# Fitting a nanobody to a bacterial CopZ zinc binding domain-containing protein

The nanobody covers a patch of strands and loops on its target, a bacterial CopZ zinc binding domain-containing protein. This surface offers aromatic and aliphatic side chains, exposed backbone and several charges.

Target sequence: MEKQRAETQPVFKKCPNCGFEWNDRESFLKDPDVEIVGYQVNFIRLSAGYFLFNHSCKGTFSVQAVEFKDLYHGPIFTKRATGQKECPEYCLHQDELRPCPAQCECAYVREILQTIKNRPKRRDSESFSSVHDSTKSQKIS

Starting nanobody: QLQLVESGGGLVQAGGSMRLSCAASRNISDFEVGWHRQAPGKQRELVAKIEGTSTSYADSVKGRFTISRDNTKNTVYLQMNSLKVEDTAVYYCAALDLESESFYWGQGTQVTVSS

A model of the two together, with the target as the first chain:
């Protein structure tokens, strides 16, 4: 006989503005109400910063970039390219989303950003919340 | 949930000094707080950050700007010395609650450096 779990609580993320909870990272990344909007760099170690997300409730919140490191399997550089000619200083601009062209300690984080930004979003019929008639979303206008 | 209000901006001659304040509506001693600036026609850029007692600066302002905080007043400061015309911008305070991961912006304060 199945028992309802007593308040299994660590969810991946809770929106600090409206309280909405995502049960796991995939539901978060696929949620059309969540948009990655930036990267807040750490000047001490450029890769130790935070991705910034907007929620449809108008809140902005962060998730540490390290929470997504497993999405990347390529080379990770250990030198900082700041001040060198190949560095466009994208990390100074928290709303800059482009991948870094330099072999910089932050470059892999910006590749993860691309992976998150380009991930397909869930359709209403696949997702949370409202009781949704699946036939509605398939009509062509 | 958190209000940030910048003040202290205005007009200043090149070579002069100015101190900006970012007043928070509640305790921010456990927050990471940064100053950002946006010059006309440019992207907003991070110039200084404080977390705990650790401070860091963009190369363009090192040695001229100092970030500090007074936790008894819920206020973070940016002391700007040896100001240059290129420091002209709207300066924004930003705060990240390290526990909840909420991120907040202030409304900005204008700094204009005349030659």
């Amino acid at each position: 006989m199945e028992k309802q779990r007593a308040e299994t609580q660590p969810v991946f993320k809770k929106c600090p503005n409206c309280g909405f909870e995502w049960n796991d990272r995939e539901s978060f990344l696929k949620d059309p109400d969540v948009e990655i909007v930036g990267y807040q760099v750490n000047f001490i170690r450029l890769s130790a910063g935070y991705f910034l997300f907007n929620h449809s409730c108008k809140g902005t919140f962060s998730v540490q970039a390290v929470e997504f490191k497993d999405l990347y399997h390529g080379p990770i550089f250990t030198k900082r390219a700041t001040g060198q000619k190949e560095c466009p200083e994208y990390c100074l601009h928290q709303d800059e989303l482009r991948p870094c062209p330099a072999q910089c300690e932050c470059a892999y984080v910006r590749e993860i950003l691309q992976t998150i930004k380009n991930r397909p979003k869930r359709r209403d019929s696949e997702s949370f919340s409202s009781v949704h008639d699946s036939t509605k979303s398939q009509k062509i206008s | 949930q958190l209000q940030l209000v910048e003040s202290g901006g205005g007009l200043v001659q090149a070579g002069g000094s100015m101190r900006l304040s970012c007043a928070a509506s509640r305790n921010i001693s456990d927050f990471e707080v940064g100053w950002h600036r946006q010059a006309p026609g440019k992207q907003r850029e991070l110039v200084a950050k404080i977390e705990g007692t650790s401070t860091s600066y963009a190369d363009s302002v090192k040695g001229r700007f100092t970030i500090s905080r007074d936790n008894t007043k819920n206020t973070v400061y940016l002391q700007m010395n040896s100001l240059k015309v290129e420091d002209t911008a709207v300066y924004y305070c930003a705060a990240l609650d390290l526990e909840s991961e909420s991120f907040y912006w202030g409304q900005g304060t204008q700094v204009t450096v005349s030659s």

All structures and outcomes here come from comparing computed models, not from measurement. Residues are numbered sequentially along each chain, not by an antibody scheme. Each round makes one change to the incumbent, the best design so far.

## Round 1: S102R

If S102R were adopted, would it be worth keeping for predicted binding?

Prediction: No, binding declines sharply. Ser102, in the binder's CDR3 loop, rests against target Pro16. With arginine, the binder cannot be placed reliably, perhaps because the long side chain lacks room.

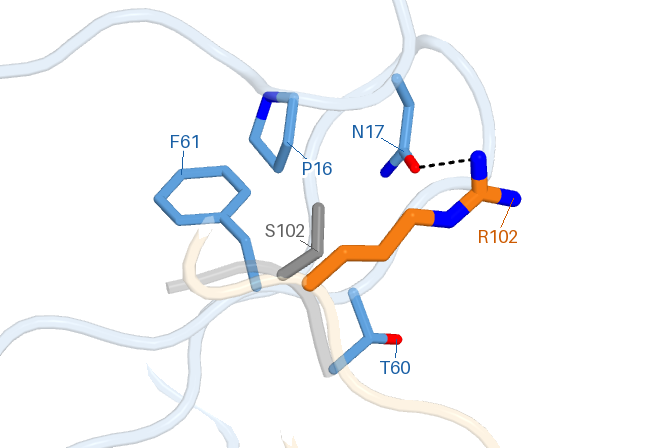
S102R near target Pro16, Thr60 and Phe61, with the old side chain gray, the new one orange and target residues blue. Dashes in these pictures mark polar contacts in a single prediction; the text counts only contacts that most of the models share.

## Round 2: F103L

Is the modelled effect of F103L on affinity enhancing, neutral or detrimental?

Prediction: Strongly detrimental. CDR3's Phe103 lies against target Leu52, Thr60 and Phe61, and its backbone hydrogen-bonds to that of Thr60. The leucine variant has no dependable placement, suggesting that hydrophobicity alone cannot replace the flat ring.

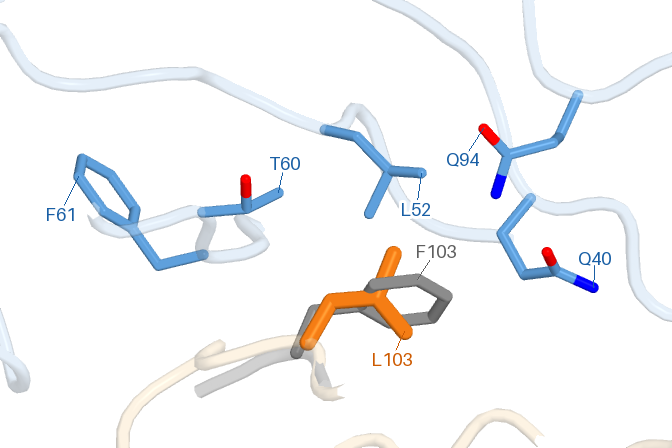
F103L overlaid on the earlier pose, near target Leu52, Thr60 and Phe61.

## Round 3: E101Y

What happens to computed affinity when E101Y is introduced?

Prediction: It falls steeply. CDR3's Glu101 forms a salt bridge with target Lys13 and backbone hydrogen bonds with target Ser62. Tyrosine leaves the complex uncertain, possibly because its bulk disturbs that backbone pairing.

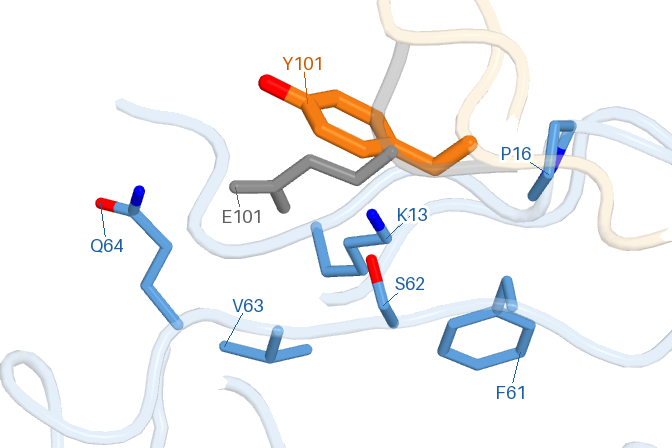
E101Y beside target Lys13, Phe61 and Ser62.

## Round 4: F103W

Would F103W be worth keeping for predicted binding?

Prediction: No, binding drops greatly. With tryptophan, the binder has no clear position on the target. The site Phe103 occupies against target Leu52, Thr60 and Phe61 may be too tight for a double ring.

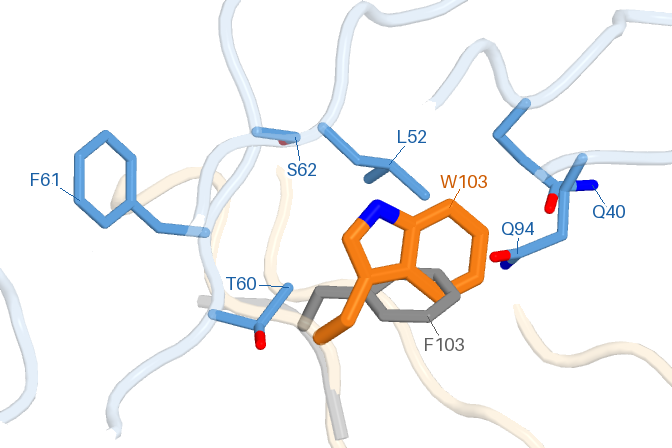
F103W overlaid on the earlier pose, near target Leu52, Thr60 and Phe61.

## Round 5: L96V

How does L96V classify for modelled affinity: enhancing, neutral or detrimental?

Prediction: Highly detrimental. CDR3's Leu96 leans on target Tyr50. Valine, shorter and branched nearer the backbone, may not reach that ring, though its complex is too uncertain to tell.

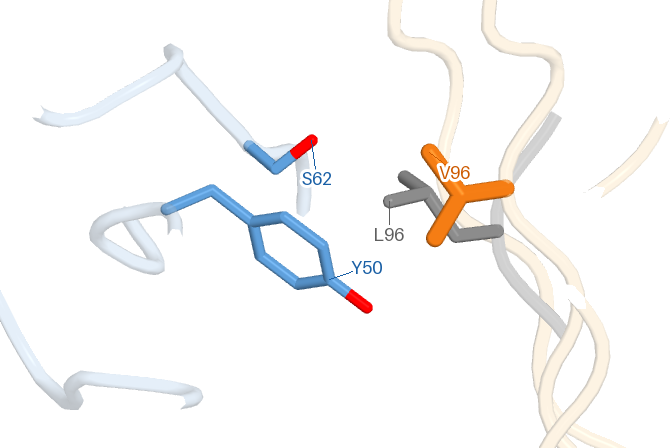
L96V beside target Tyr50 and Ser62.

## Round 6: L96Y

What does L96Y do to expected affinity?

Prediction: Affinity falls sharply. No trustworthy arrangement replaces the contact between binder Leu96 and target Tyr50. Since both a smaller and a larger residue lose, leucine's shape seems to matter.

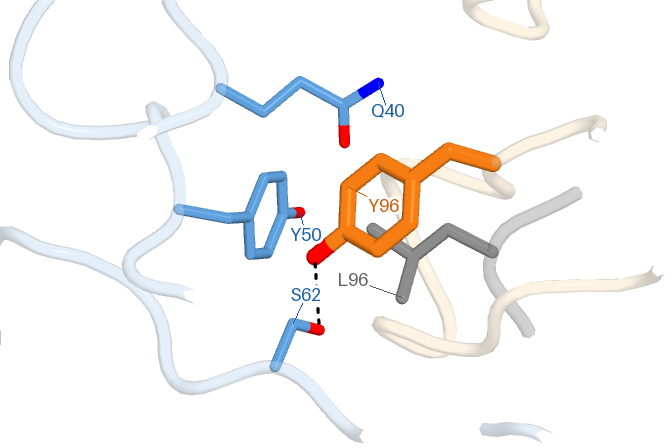
L96Y near target Gln40, Tyr50 and Ser62.

## Round 7: S56R

Is S56R worth adopting for computed binding?

Prediction: No, binding is far weaker. Ser56, in the binder's CDR2, sits against target Phe43. The arginine variant docks unconvincingly, perhaps because a long, charged side chain fits poorly so near the ring.

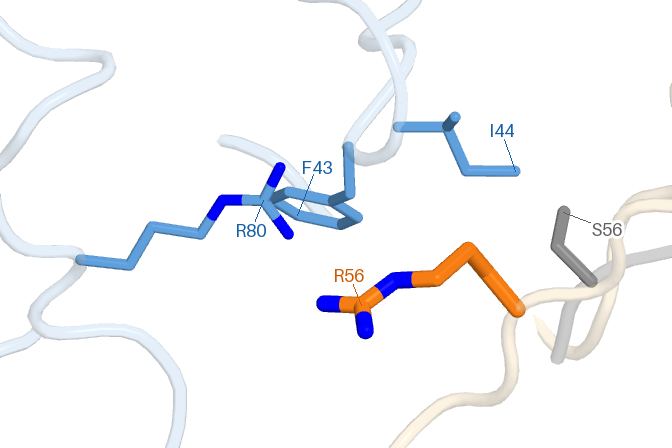
S56R near target Phe43, Ile44 and Arg80.

## Round 8: S102G

Is S102G enhancing, neutral or detrimental for predicted affinity?

Prediction: Enhancing. Binder Ser102 rests on target Pro16, whereas glycine only grazes Pro16, Thr60 and Phe61. Added contact does not explain the gain; removing the side chain may let the loop settle more comfortably. The S102G design replaces the start as the incumbent.

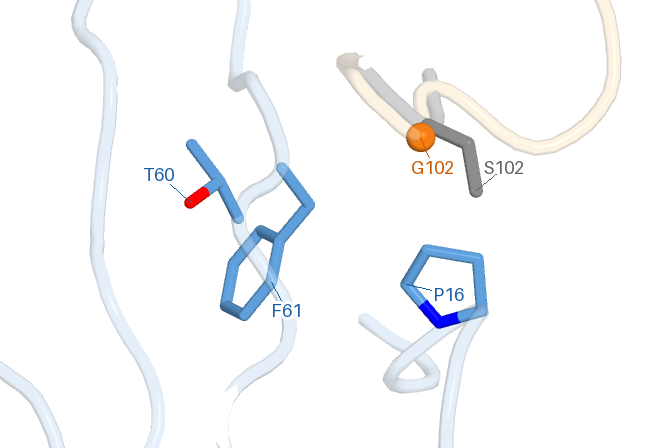
S102G beside target Pro16, Thr60 and Phe61.

## Round 9: F103L

What happens to modelled affinity when F103L is introduced alongside Gly102?

Prediction: It again falls steeply. The incumbent's Phe103 contacts target Leu52 and Thr60 and keeps its backbone bond to Thr60. Leucine still yields no reliable complex, so the neighbouring glycine does not rescue it.

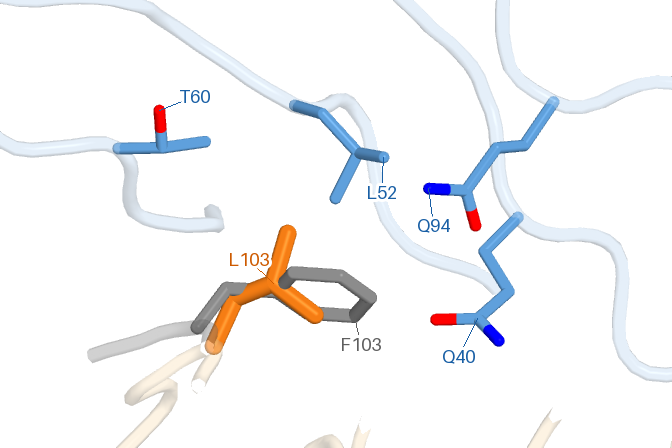
F103L near target Gln40, Leu52, Thr60 and Gln94.

## Round 10: F103Q

If F103Q were adopted, would predicted binding justify keeping it?

Prediction: No, binding declines severely. The binder's placement becomes doubtful. A flexible, polar amide is probably a poor substitute for a phenyl ring against target Leu52 and Thr60.

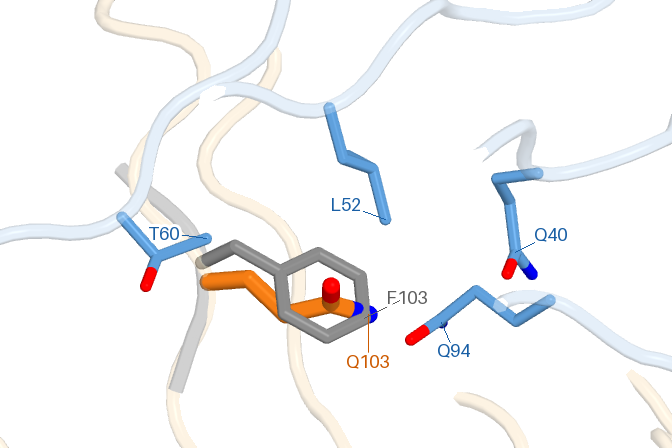
F103Q overlaid on the earlier pose, near target Leu52 and Thr60.

## Round 11: L96V

With Gly102 in the binder, is L96V enhancing, neutral or detrimental for computed affinity?

Prediction: Strongly detrimental once more. Binder Leu96 now touches target Ser62 as well as Tyr50. Valine leaves the docking unresolved, consistent with a need for leucine's reach.

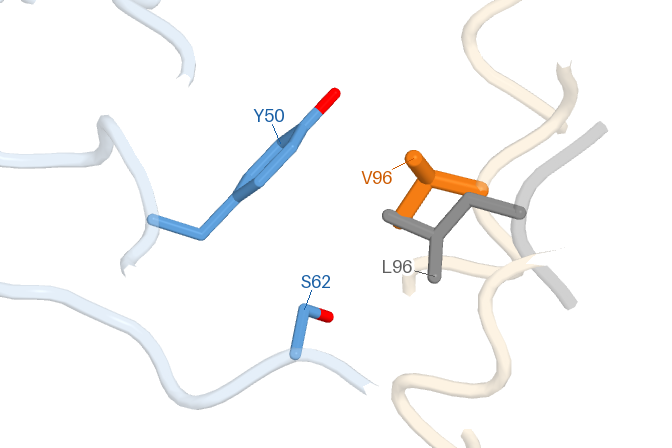
L96V with target Tyr50 and Ser62.

## Round 12: E101N

How does expected affinity respond to E101N?

Prediction: It drops greatly. Binder Glu101 pairs with target Lys13 by charge and with target Ser62 through the backbone. Asparagine gives no credible complex, so the contacts cannot show what causes the loss.

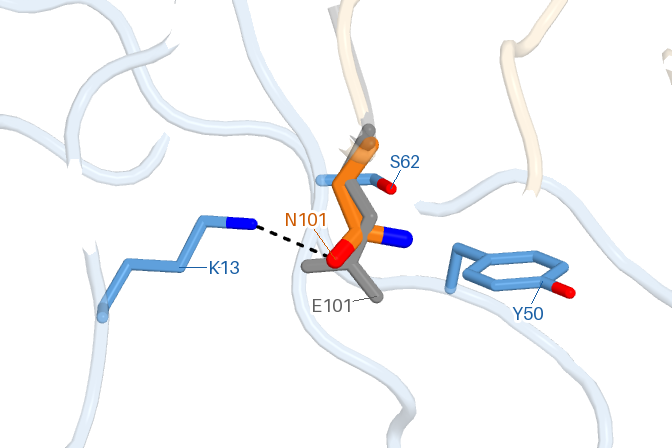
E101N near target Lys13, Tyr50 and Ser62.

## Round 13: E101K

Would E101K be worth keeping for modelled binding?

Prediction: No, binding is much weaker. The change turns the salt-bridge partner of target Lys13 into another positive charge. Repulsion may contribute, although the variant's position is too uncertain to confirm it.

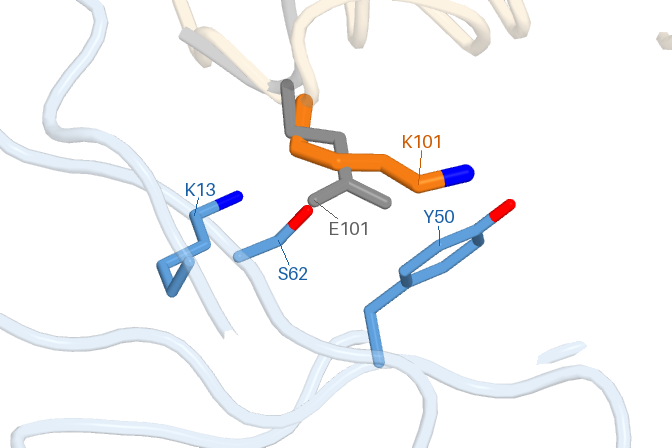
E101K near target Lys13, Tyr50 and Ser62.

## Round 14: Y57F

Is the predicted effect of Y57F on affinity enhancing, neutral or detrimental?

Prediction: Enhancing. This CDR2 residue only brushes target Phe43, with or without its hydroxyl, so the contacts do not explain the gain. Y57F joins S102G in the incumbent.

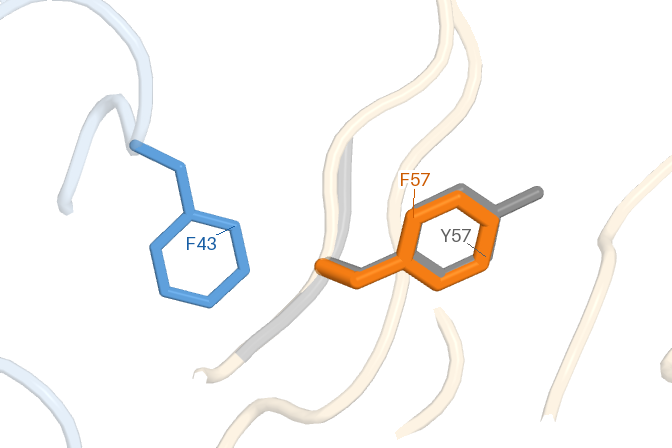
Y57F beside target Phe43.

## Round 15: G102W

What happens to computed affinity when G102W is introduced?

Prediction: It falls sharply. Binder Gly102 skims target Pro16, Thr60 and Phe61, while tryptophan presses on these and on Cys15, Asn17 and Gly59. More contact need not mean a better fit: as with arginine, the bulk may crowd the loop.

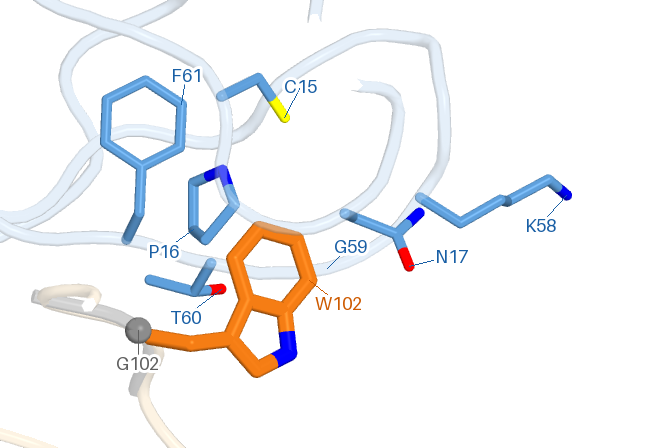
G102W among target Cys15, Pro16, Asn17, Gly59, Thr60 and Phe61.

## Round 16: S54L

Is S54L worth adopting for predicted binding?

Prediction: Not especially; binding barely changes. CDR2's Ser54 has no consistent contact with the target, while leucine reaches target Ile44. That hydrophobic contact apparently adds little, and the incumbent keeps serine.

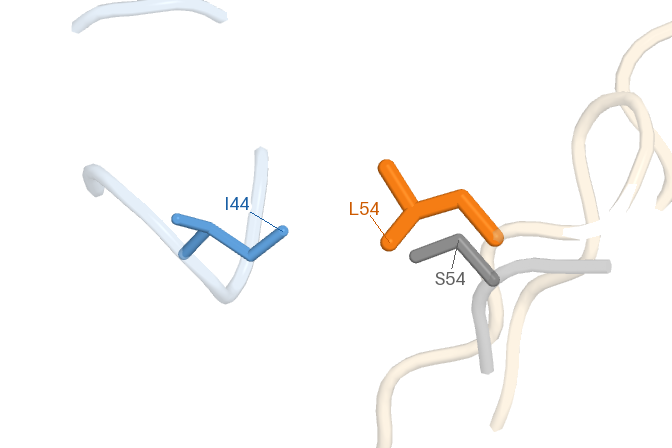
S54L beside target Ile44.

## Round 17: E101G

How does E101G classify for modelled affinity: enhancing, neutral or detrimental?

Prediction: Enhancing. Glycine gives up the salt bridge to target Lys13 but keeps the backbone bonds to target Ser62. Binder Ser100 also regains a backbone hydrogen bond to Lys13 that the starting design has.

The salt bridge is therefore dispensable. Glycine's flexibility may let the backbone compensate in a way that tyrosine, asparagine and lysine cannot. E101G is carried into the incumbent.

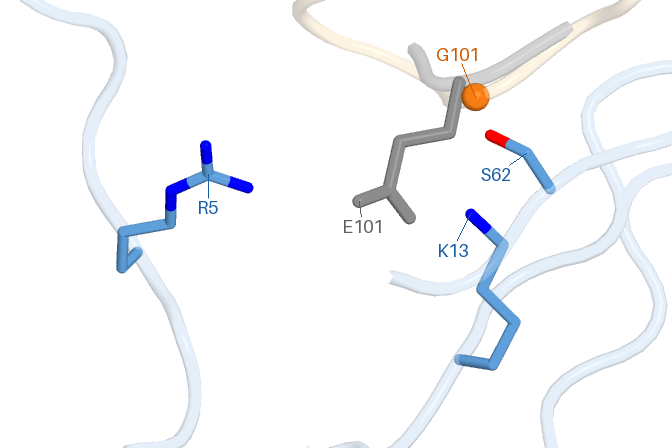
E101G near target Arg5, Lys13 and Ser62.

## Round 18: A58E

What does A58E do to expected affinity?

Prediction: Affinity holds about steady. CDR2's Ala58 rests on target Phe43. Glutamate keeps that contact and reaches target Leu92, but approaches the like charge of target Glu89. These effects may cancel, and the incumbent keeps alanine.

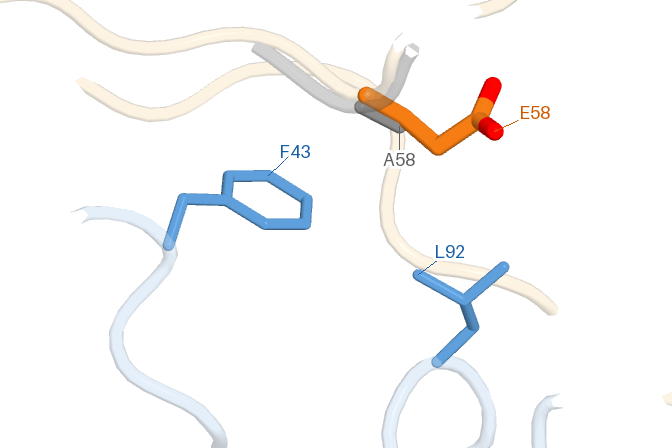
A58E beside target Phe43 and Leu92.

## The resulting design

The best design carries Y57F, E101G and S102G. It is predicted to bind far better than the start, with a confidently modelled interface.

Final sequence: QLQLVESGGGLVQAGGSMRLSCAASRNISDFEVGWHRQAPGKQRELVAKIEGTSTSFADSVKGRFTISRDNTKNTVYLQMNSLKVEDTAVYYCAALDLESGGFYWGQGTQVTVSS

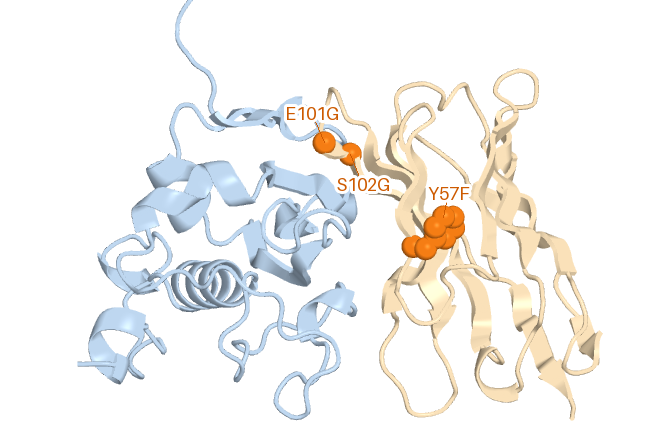
The whole final complex, with the target pale blue, the binder pale orange and side chains that differ from the start as orange spheres.

## What this target wants from a binder

The predictions favor a CDR3 whose backbone pairs with a target strand, binder residue 101 with Ser62 and 103 with Thr60, while the Ser100 backbone bonds to target Lys13. They favor phenylalanine at 103, against target Leu52 and Thr60, and leucine at 96, against target Tyr50 and Ser62. Glycine is the best residue tried at both 101 and 102.

Around target Phe43, the predictions favor small Ser56 over arginine and Phe57 over tyrosine, while extra contacts from binder positions 54 and 58 bring no clear benefit. Binder Lys49 bonds to the backbone of target Val41, and framework residues His36, Gln43, Arg44, Leu46 and Trp105 engage the target stretch from Leu92 to Glu96, though no round tests their importance.

The models disfavor swapping binder Leu96 or Phe103 for smaller or larger side chains, adding bulk at 56 or 102, and placing tyrosine, asparagine or lysine at 101.